Biochemist: The target is a Fur family transcriptional regulator from Mycobacterium.

Target sequence: MNAEQLRQRLIAALAAAGEPMTTSVLLTTLNTGNTPADRPIVVEEVYRGLRILADQGVVRRVTGQPGRSAHWALTRITR

Starting nanobody, numbered sequentially: DVQLVESGGGLVQPGGSLRLSCAASGDIFRIYDMGWYRQAPGKQRELVATISSGGVIFYADSVKGRFTISRDNAKNTVYLQMNSLRPEDTAVYYCNADKILSSSLIAQYWGQGTLVTVSS

Co-folded model of the target and the binder:
């Protein structure tokens, strides 16, 4: 799976959840959705994809959450 | 560690304006994502506005168009300009600083809050 495909799967996972997800839950979600023959995705790949999407304004950090885990959500597009 | 001190709260009439400030000390300010949250009595704390270290801004729907978040990295300060205030904006306003430590871990810090009362 290339980096663009991974980013599209991150968007799909966040859209399907309808709520903020942690980097770790996104990692588990993407790895559960892979075929058993696929190389496991690692947390750094997920994080890098999330950072790229955040720089593009597609996702955002959801701050103010309890605990020490990074949370992410789709940026709500409004006008 | 980061210490956050909010100021600028007070009593204001509906339709009025206030400017909140949050002064940060104790770490490199420009690397933090900053945010304003508020909590009215008996309610859960809610997001008001955030501004990332890279300058990306997000507003809650209830304040969009009325409130403006900004940051001044030279002064280690984040601001919330609140215009067209309504009684439902009455709350304690808290500043939050959030930094990524690793791919999945963060550190976050909260101020003690500043009270905004919007009343006739």
């Amino acid at each position: 799976m290339n980096a663009e495909q991974l980013r599209q799967r991150l968007i799909a996972a966040l859209a399907a959840a309808g709520e903020p997800m942690t980097t770790s839950v996104l990692l588990t979600t993407l790895n559960t959705g892979n075929t058993p023959a696929d190389r496991p995705i690692v947390v750094e790949e997920v994080y890098r994809g999330l950072r790229i999407l955040a720089d593009q304004g597609v996702v955002r950090r959801v701050t103010g959450q309890p605990g020490r885990s990074a949370h992410w959500a789709l940026t709500r597009i409004t006008r | 560690d980061v210490q956050l001190v909010e100021s600028g709260g007070g009593l204001v009439q509906p339709g009025g304006s206030l400017r909140l400030s949050c002064a940060a000390s104790g770490d490199i300010f420009r690397i933090y994502d900053m945010g304003w949250y508020r909590q009215a009595p008996g309610k859960q704390r809610e997001l008001v506005a955030t501004i990332s270290s890279g300058g990306v801004i997000f507003y809650a729907d209830s304040v969009k168009g009325r409130f403006t978040i900004s940051r001044d990295n030279a002064k280690n300060t984040v601001y919330l300009q609140m215009n067209s205030l309504r009684p439902e904006d009455t709350a304690v306003y808290y500043c939050n600083a959030d930094k990524i430590l690793s791919s999945s871990l963060i550190a976050q810090y909260w101020g003690q809050g500043t009270l905004v009362t919007v009343s006739s």

The structures, and every verdict on whether an edit helps, harms or preserves binding, are computed rather than measured.

What happens with the nanobody edits Asp33→Ser in CDR1 and Ser103→Arg in CDR3?

Structural biologist: Predicted binding is greatly reduced, and the model cannot place the variant reliably. Serine cannot keep Asp33's salt bridge to target Arg61, and arginine may crowd the spot where Ser103 rests against target Val43 and Tyr47.

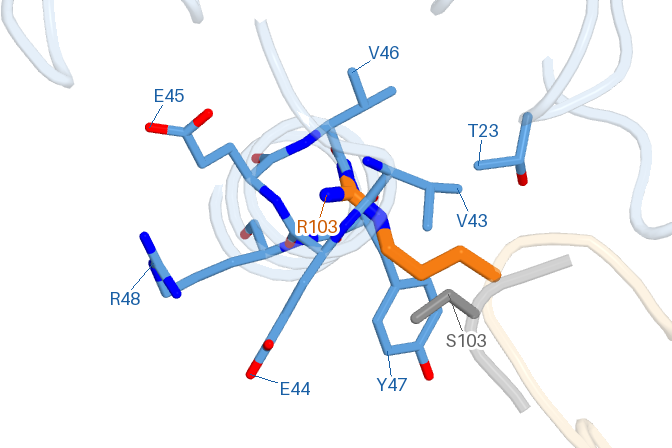
Ser103→Arg overlaid on the earlier pose near target Val43 and Tyr47, with old side chains gray, new ones orange and target residues blue. Each close-up shows one of several predicted models, with close polar atoms joined by dashes; a bond that most other predictions lack is treated as absent in the text.

Biochemist: And Ser103→Asn with Ile106→Asp, both in CDR3?

Structural biologist: That variant is far less likely to bind, by the model, and its position is uncertain. Ile106 lies against target Arg68, Ser69 and Ala70, where burying a charge could be costly, though Asn103 may contribute too.

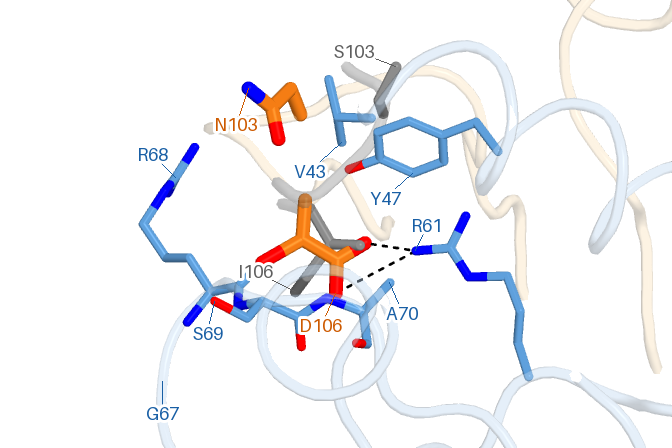
Ile106→Asp and Ser103→Asn near target Val43, Tyr47, Arg68 and Ala70.

Biochemist: What about Thr50→Ala and Phe58→Tyr in CDR2, plus Asp98→Lys in CDR3?

Structural biologist: The set is computed to be very unfavorable, with no dependable pose. Thr50 only grazes target Thr63, and Phe58 leans on target Arg60. The clearest suspect is Lys98, which replaces a salt bridge to target Arg61 with a like charge.

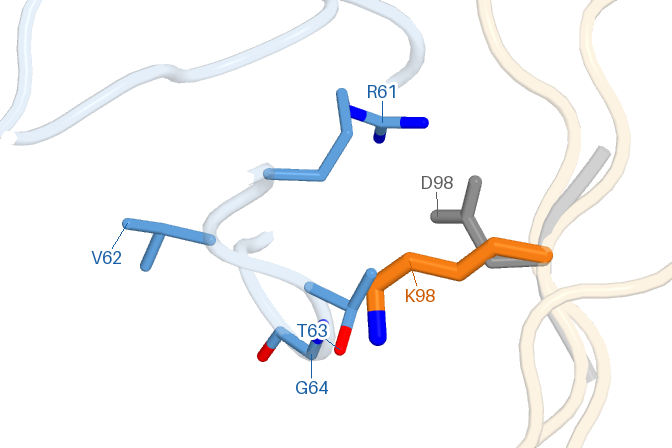
Asp98→Lys overlaid on the earlier pose near target Arg61 and Thr63.

Biochemist: Suppose the edits are Thr50→Asp, Ile100→Leu and Gln108→Gly.

Structural biologist: Predicted binding falls sharply, and no trustworthy complex emerges. Glycine removes the side chain that hydrogen-bonds to the target backbone at Gln65 and Gly67. Leu100 reshapes a contact with target Tyr47 and Arg61, and Asp50 puts a charge near target Thr63, so the cause is unresolved.

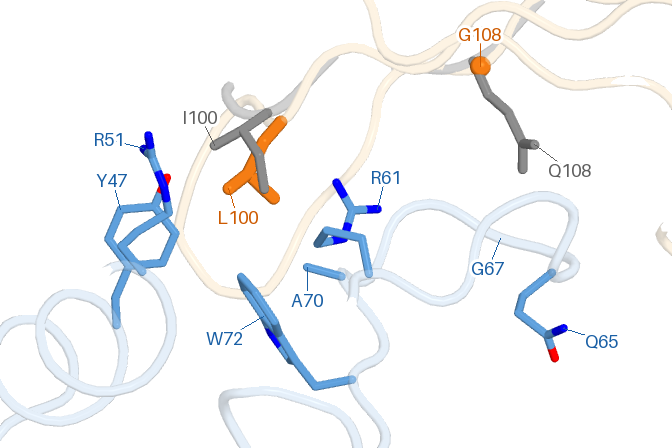
Gln108→Gly and Ile100→Leu overlaid on the earlier pose near target Tyr47, Arg61, Gln65 and Gly67.

Biochemist: How do Ser103→Pro, Ser104→Met and Leu105→Phe in CDR3 fare?

Structural biologist: Predicted binding is improved, and this becomes the working design. Pro103 keeps the backbone hydrogen bond to target Thr23 and the contacts with Val43 and Tyr47, and may stiffen the loop. Met104 retains its backbone bond to target Ala70 while extending its packing from Thr23 to Ser24 and Val43. Phe105 only brushes target Arg68, which leucine lay against, and framework Tyr37 loses its packing on target Thr63. Added nonpolar contact is a plausible gain, but no single edit can be credited.

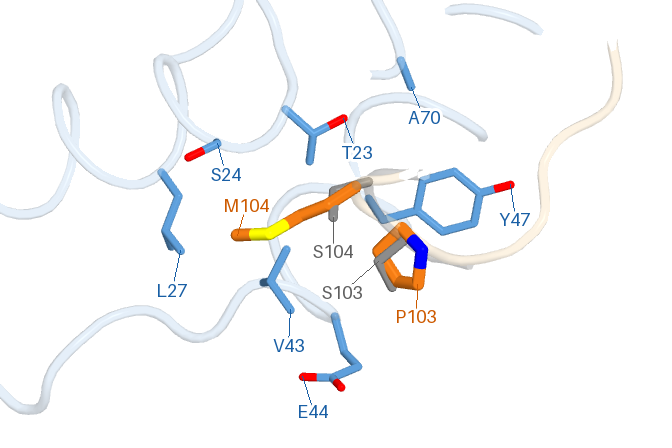
Ser104→Met and Ser103→Pro near target Thr23, Ser24, Val43 and Tyr47.

Biochemist: From there, what do Pro103→Ser, Met104→Ser and Ile106→Thr do?

Structural biologist: They are computed to be strongly unfavorable. The backbone hydrogen bonds survive, but Ser103 loses target Val43, Ser104 loses Thr23, Ser24 and Val43, and Thr106 stops packing against Arg68. Although Phe105 now meets that arginine, the result suggests that side-chain packing matters here beyond the backbone bonds.

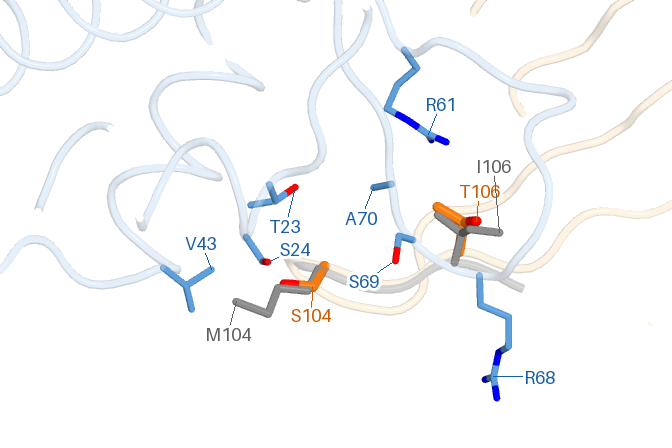
Met104→Ser and Ile106→Thr near target Thr23, Ser24, Val43 and Arg68.

Biochemist: And Pro103→Trp with Gln108→Ser?

Structural biologist: The model finds binding much less likely and settles on no clear pose. Tryptophan may be too bulky for proline's place against target Val43 and Tyr47, while serine is probably too short to reach the target backbone as Gln108 does.

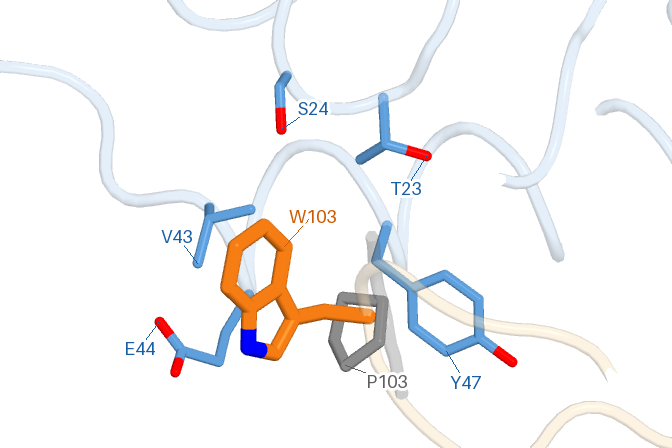
Pro103→Trp near target Thr23, Val43 and Tyr47.

Biochemist: What follows from Pro103→Thr and Ile106→Leu?

Structural biologist: A large reduction in predicted binding, without a reliable structure. Threonine gives up proline's ring beside target Val43 and Tyr47, and leucine shifts the branch point beside target Arg68 and Ala70. Either could disturb the loop's fit.

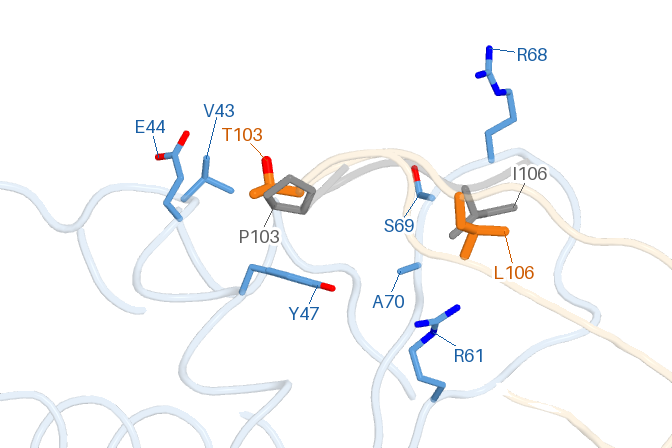
Ile106→Leu and Pro103→Thr near target Val43, Tyr47, Arg68 and Ala70.

Biochemist: How about Met104→Leu with Phe105→Asn?

Structural biologist: This pair is computed to be highly unfavorable, and the placement is doubtful. Branched leucine may not follow methionine's path across target Thr23, Ser24 and Val43. Phe105 makes little contact, but asparagine could alter the loop itself.

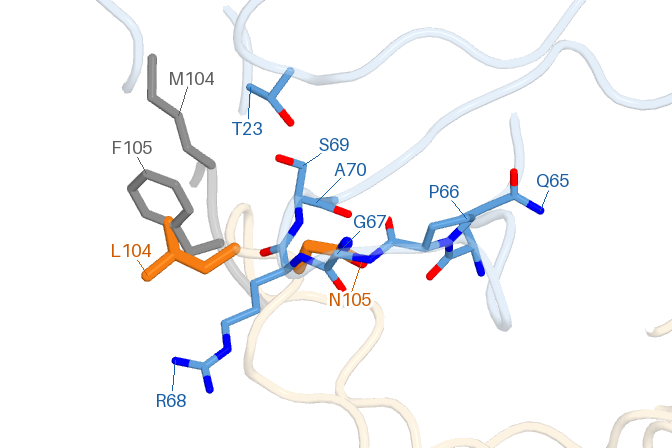
Met104→Leu and Phe105→Asn overlaid on the earlier pose near target Thr23, Arg68 and Ala70.

Biochemist: Take Pro103→His and Phe105→Leu.

Structural biologist: Predicted binding is reduced. His103 keeps proline's contacts and adds target Glu44, while Leu105 packs against target Arg68 again. The contacts don't explain the decline; lost loop rigidity is one possibility.

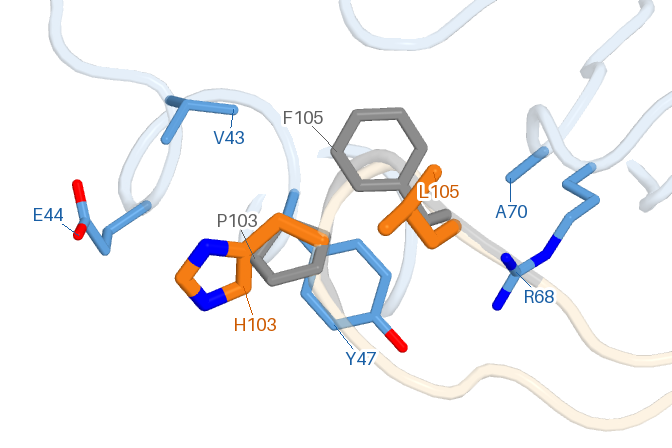
Pro103→His and Phe105→Leu near target Val43, Glu44, Tyr47 and Arg68.

Biochemist: What does the model make of Phe105→Thr with Ile106→Gln?

Structural biologist: It rates the variant far less likely to bind. Thr105 stays peripheral. Gln106 gains hydrogen bonds to target Arg61 and the Ser69 backbone but stops packing on Ala70, and Gln108 adds a bond to the target's Gly64 backbone. The new polar contacts may not repay the loss of nonpolar side chains.

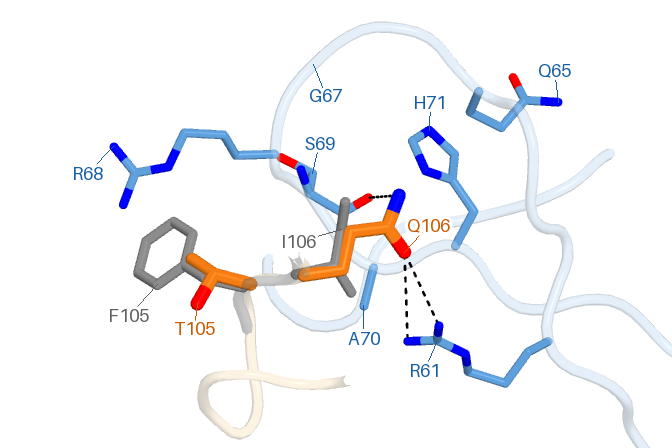
Ile106→Gln and Phe105→Thr near target Arg61, Arg68, Ser69 and Ala70.

Biochemist: And Ser53→Lys in CDR2 with Ile100→Glu in CDR3?

Structural biologist: These are computed to be favorable, and both enter the working design. Glu100 preserves isoleucine's packing against target Tyr47 and Arg61, while adding a hydrogen bond to Tyr47 and salt bridges to Arg51 and Arg61. Ser53 had no steady contact, and Lys53 sits near the like charge of target Arg51. Glutamate therefore looks the likelier contributor, though it isn't tested alone.

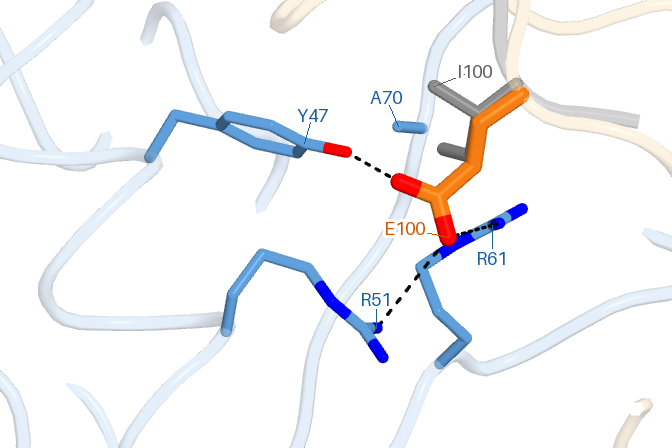
Ile100→Glu near target Tyr47, Arg51 and Arg61.

Biochemist: On that design, what about Phe58→Tyr and Ile106→Gln?

Structural biologist: Predicted binding drops steeply, leaving no credible pose. Tyrosine adds a hydroxyl to the ring beside target Arg60, and glutamine replaces the hydrocarbon against target Arg68 and Ala70. Each also appears in an earlier unfavorable step, so their effects remain entangled.

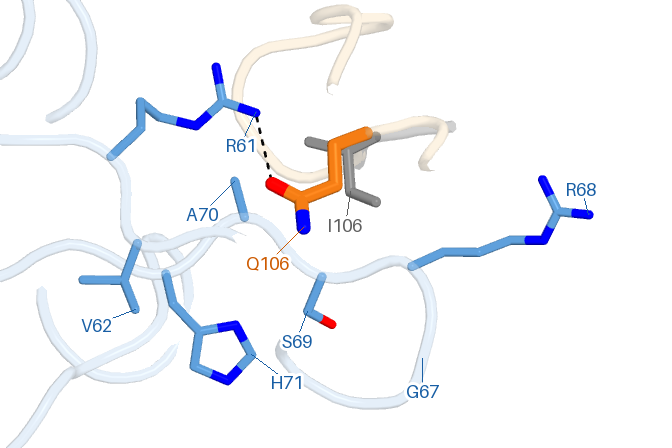
Ile106→Gln near target Arg61, Arg68 and Ala70.

Biochemist: What comes of Phe58→Ile with Glu100→Leu?

Structural biologist: Predicted binding is essentially unchanged, so the working design stays. Ile58 still rests on target Arg60. Leu100 keeps the packing against target Tyr47 and Arg61 but loses glutamate's polar bonds. Binder Asp33 also loses its salt bridge, while Ile106 gains contact with target Ser69. Those salt bridges appear dispensable here, unless Ile58 compensates.

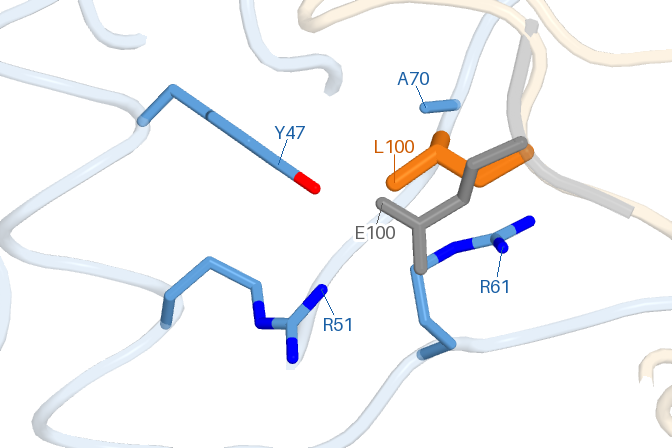
Glu100→Leu near target Tyr47, Arg51 and Arg61.

Biochemist: And Glu100→Ile with Pro103→Ser?

Structural biologist: By the model, binding becomes much less likely. Ile100 keeps its packing but loses the salt bridges and hydrogen bond, and Ser103 loses target Val43. Since the previous step tolerates a nonpolar residue at 100, suspicion falls on removing proline, though the edits aren't separated.

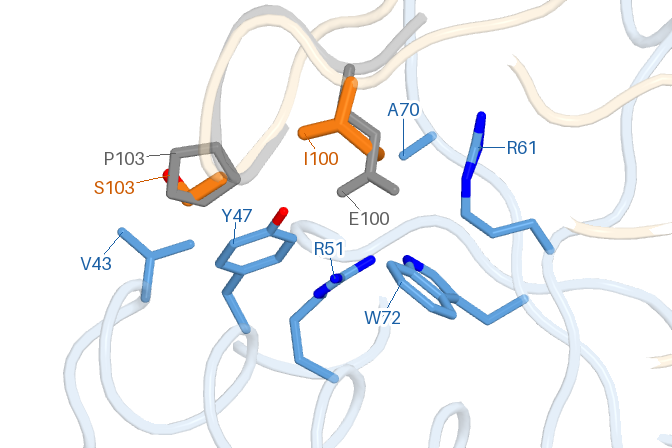
Glu100→Ile and Pro103→Ser near target Val43, Tyr47, Arg51 and Arg61.

Biochemist: How do Pro103→Ile and Gln108→Leu turn out?

Structural biologist: They are computed to be very unfavorable, with an uncertain pose. Isoleucine is nonpolar but cannot constrain the backbone as proline does, and leucine lacks the amide that bonds to target Gln65 and Gly67. Either loss could matter.

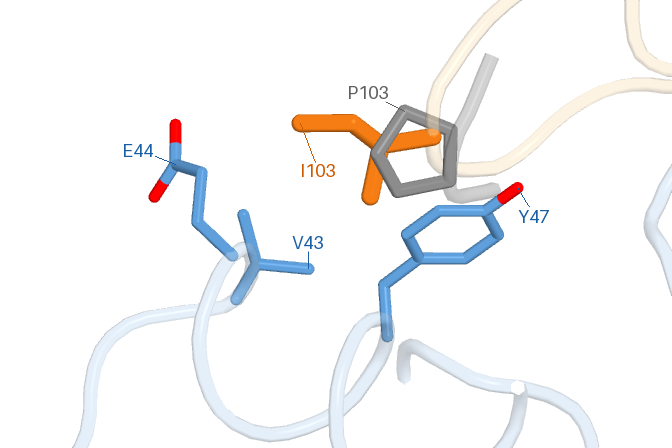
Pro103→Ile near target Val43, Glu44 and Tyr47.

Biochemist: What about Met104→Val, Ile106→Tyr and Gln108→His?

Structural biologist: Predicted binding is severely reduced, and the model cannot confidently seat the nanobody. Valine lacks methionine's reach toward target Ser24 and Val43, tyrosine may crowd target Ala70, and histidine may miss glutamine's backbone partners.

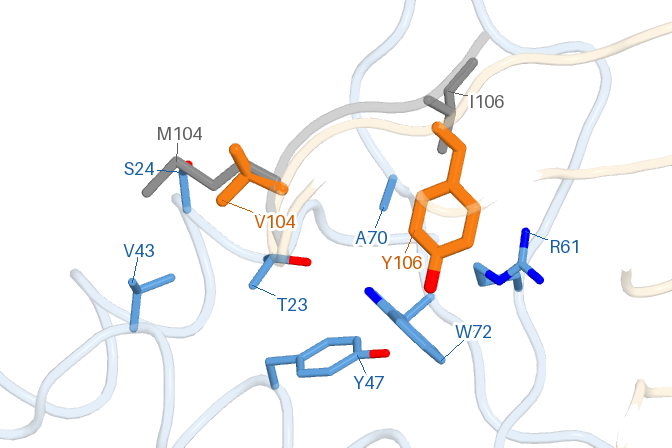
Ile106→Tyr and Met104→Val near target Thr23, Ser24, Val43 and Ala70.

Biochemist: And Leu101→Ile with Ile106→Leu in CDR3?

Structural biologist: That variant is far less likely to bind, by the model. Neither residue at 101 makes steady target contact. Leu106 keeps the backbone bond to target Arg68 and the contact with Ala70, but its packing moves from Arg68 to Arg61, while Phe105 picks up Arg68. Such modest shifts don't readily explain so large a drop.

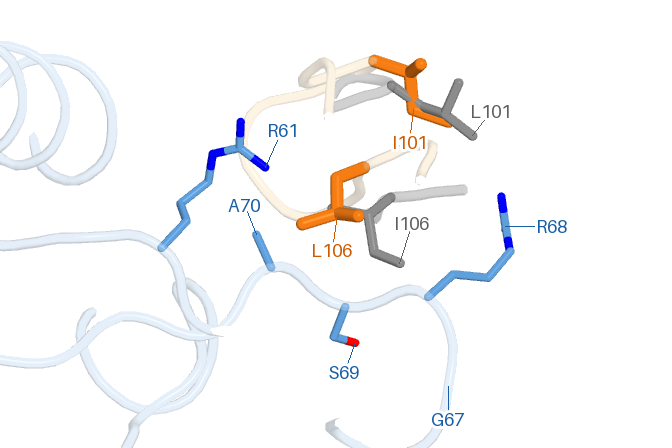
Ile106→Leu and Leu101→Ile near target Arg61, Arg68 and Ala70.

Biochemist: Which design comes out best overall?

Structural biologist: The one carrying Ser53→Lys, Ile100→Glu, Ser103→Pro, Ser104→Met and Leu105→Phe. Its predicted binding is greatly improved over the start, and its modelled interface is confident.

Its sequence: DVQLVESGGGLVQPGGSLRLSCAASGDIFRIYDMGWYRQAPGKQRELVATISKGGVIFYADSVKGRFTISRDNAKNTVYLQMNSLRPEDTAVYYCNADKELSPMFIAQYWGQGTLVTVSS

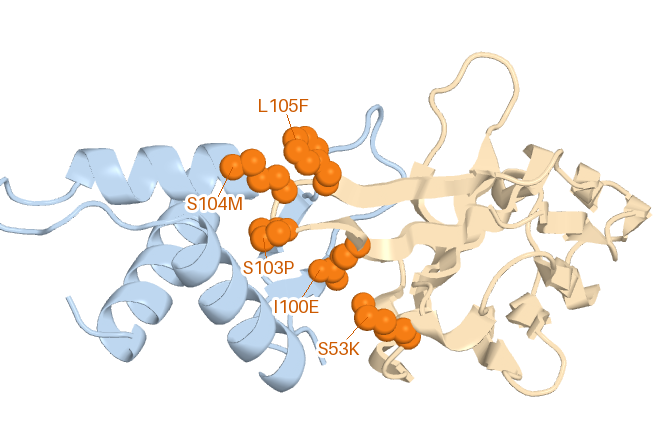
The final complex, with the target pale blue, the nanobody pale orange and side chains that differ from the start as orange spheres.

Biochemist: So what does this target want from a binder?

Structural biologist: The predictions favor a closely fitted CDR3: compact, rigid proline at 103 against target Val43 and Tyr47, long nonpolar methionine at 104 across Thr23, Ser24 and Val43, and isoleucine at 106 against Arg68 and Ala70. All three also make backbone hydrogen bonds, and Gln108's amide holds the target backbone at Gln65 and Gly67.

The modelled interface pairs binder Asp33, Asp98 and Glu100 with target Arg61, although leucine can serve at 100 alongside Ile58. A nonpolar residue at 58 covers target Arg60, and framework Tyr37 and Trp110 meet target Gly64.

The predictions argue against positive charge at 98, small polar residues in place of Pro103 and Met104, bulk at 103, and replacing Ile106 or Gln108, even conservatively. Because every step combines edits, these preferences are inferences from combinations.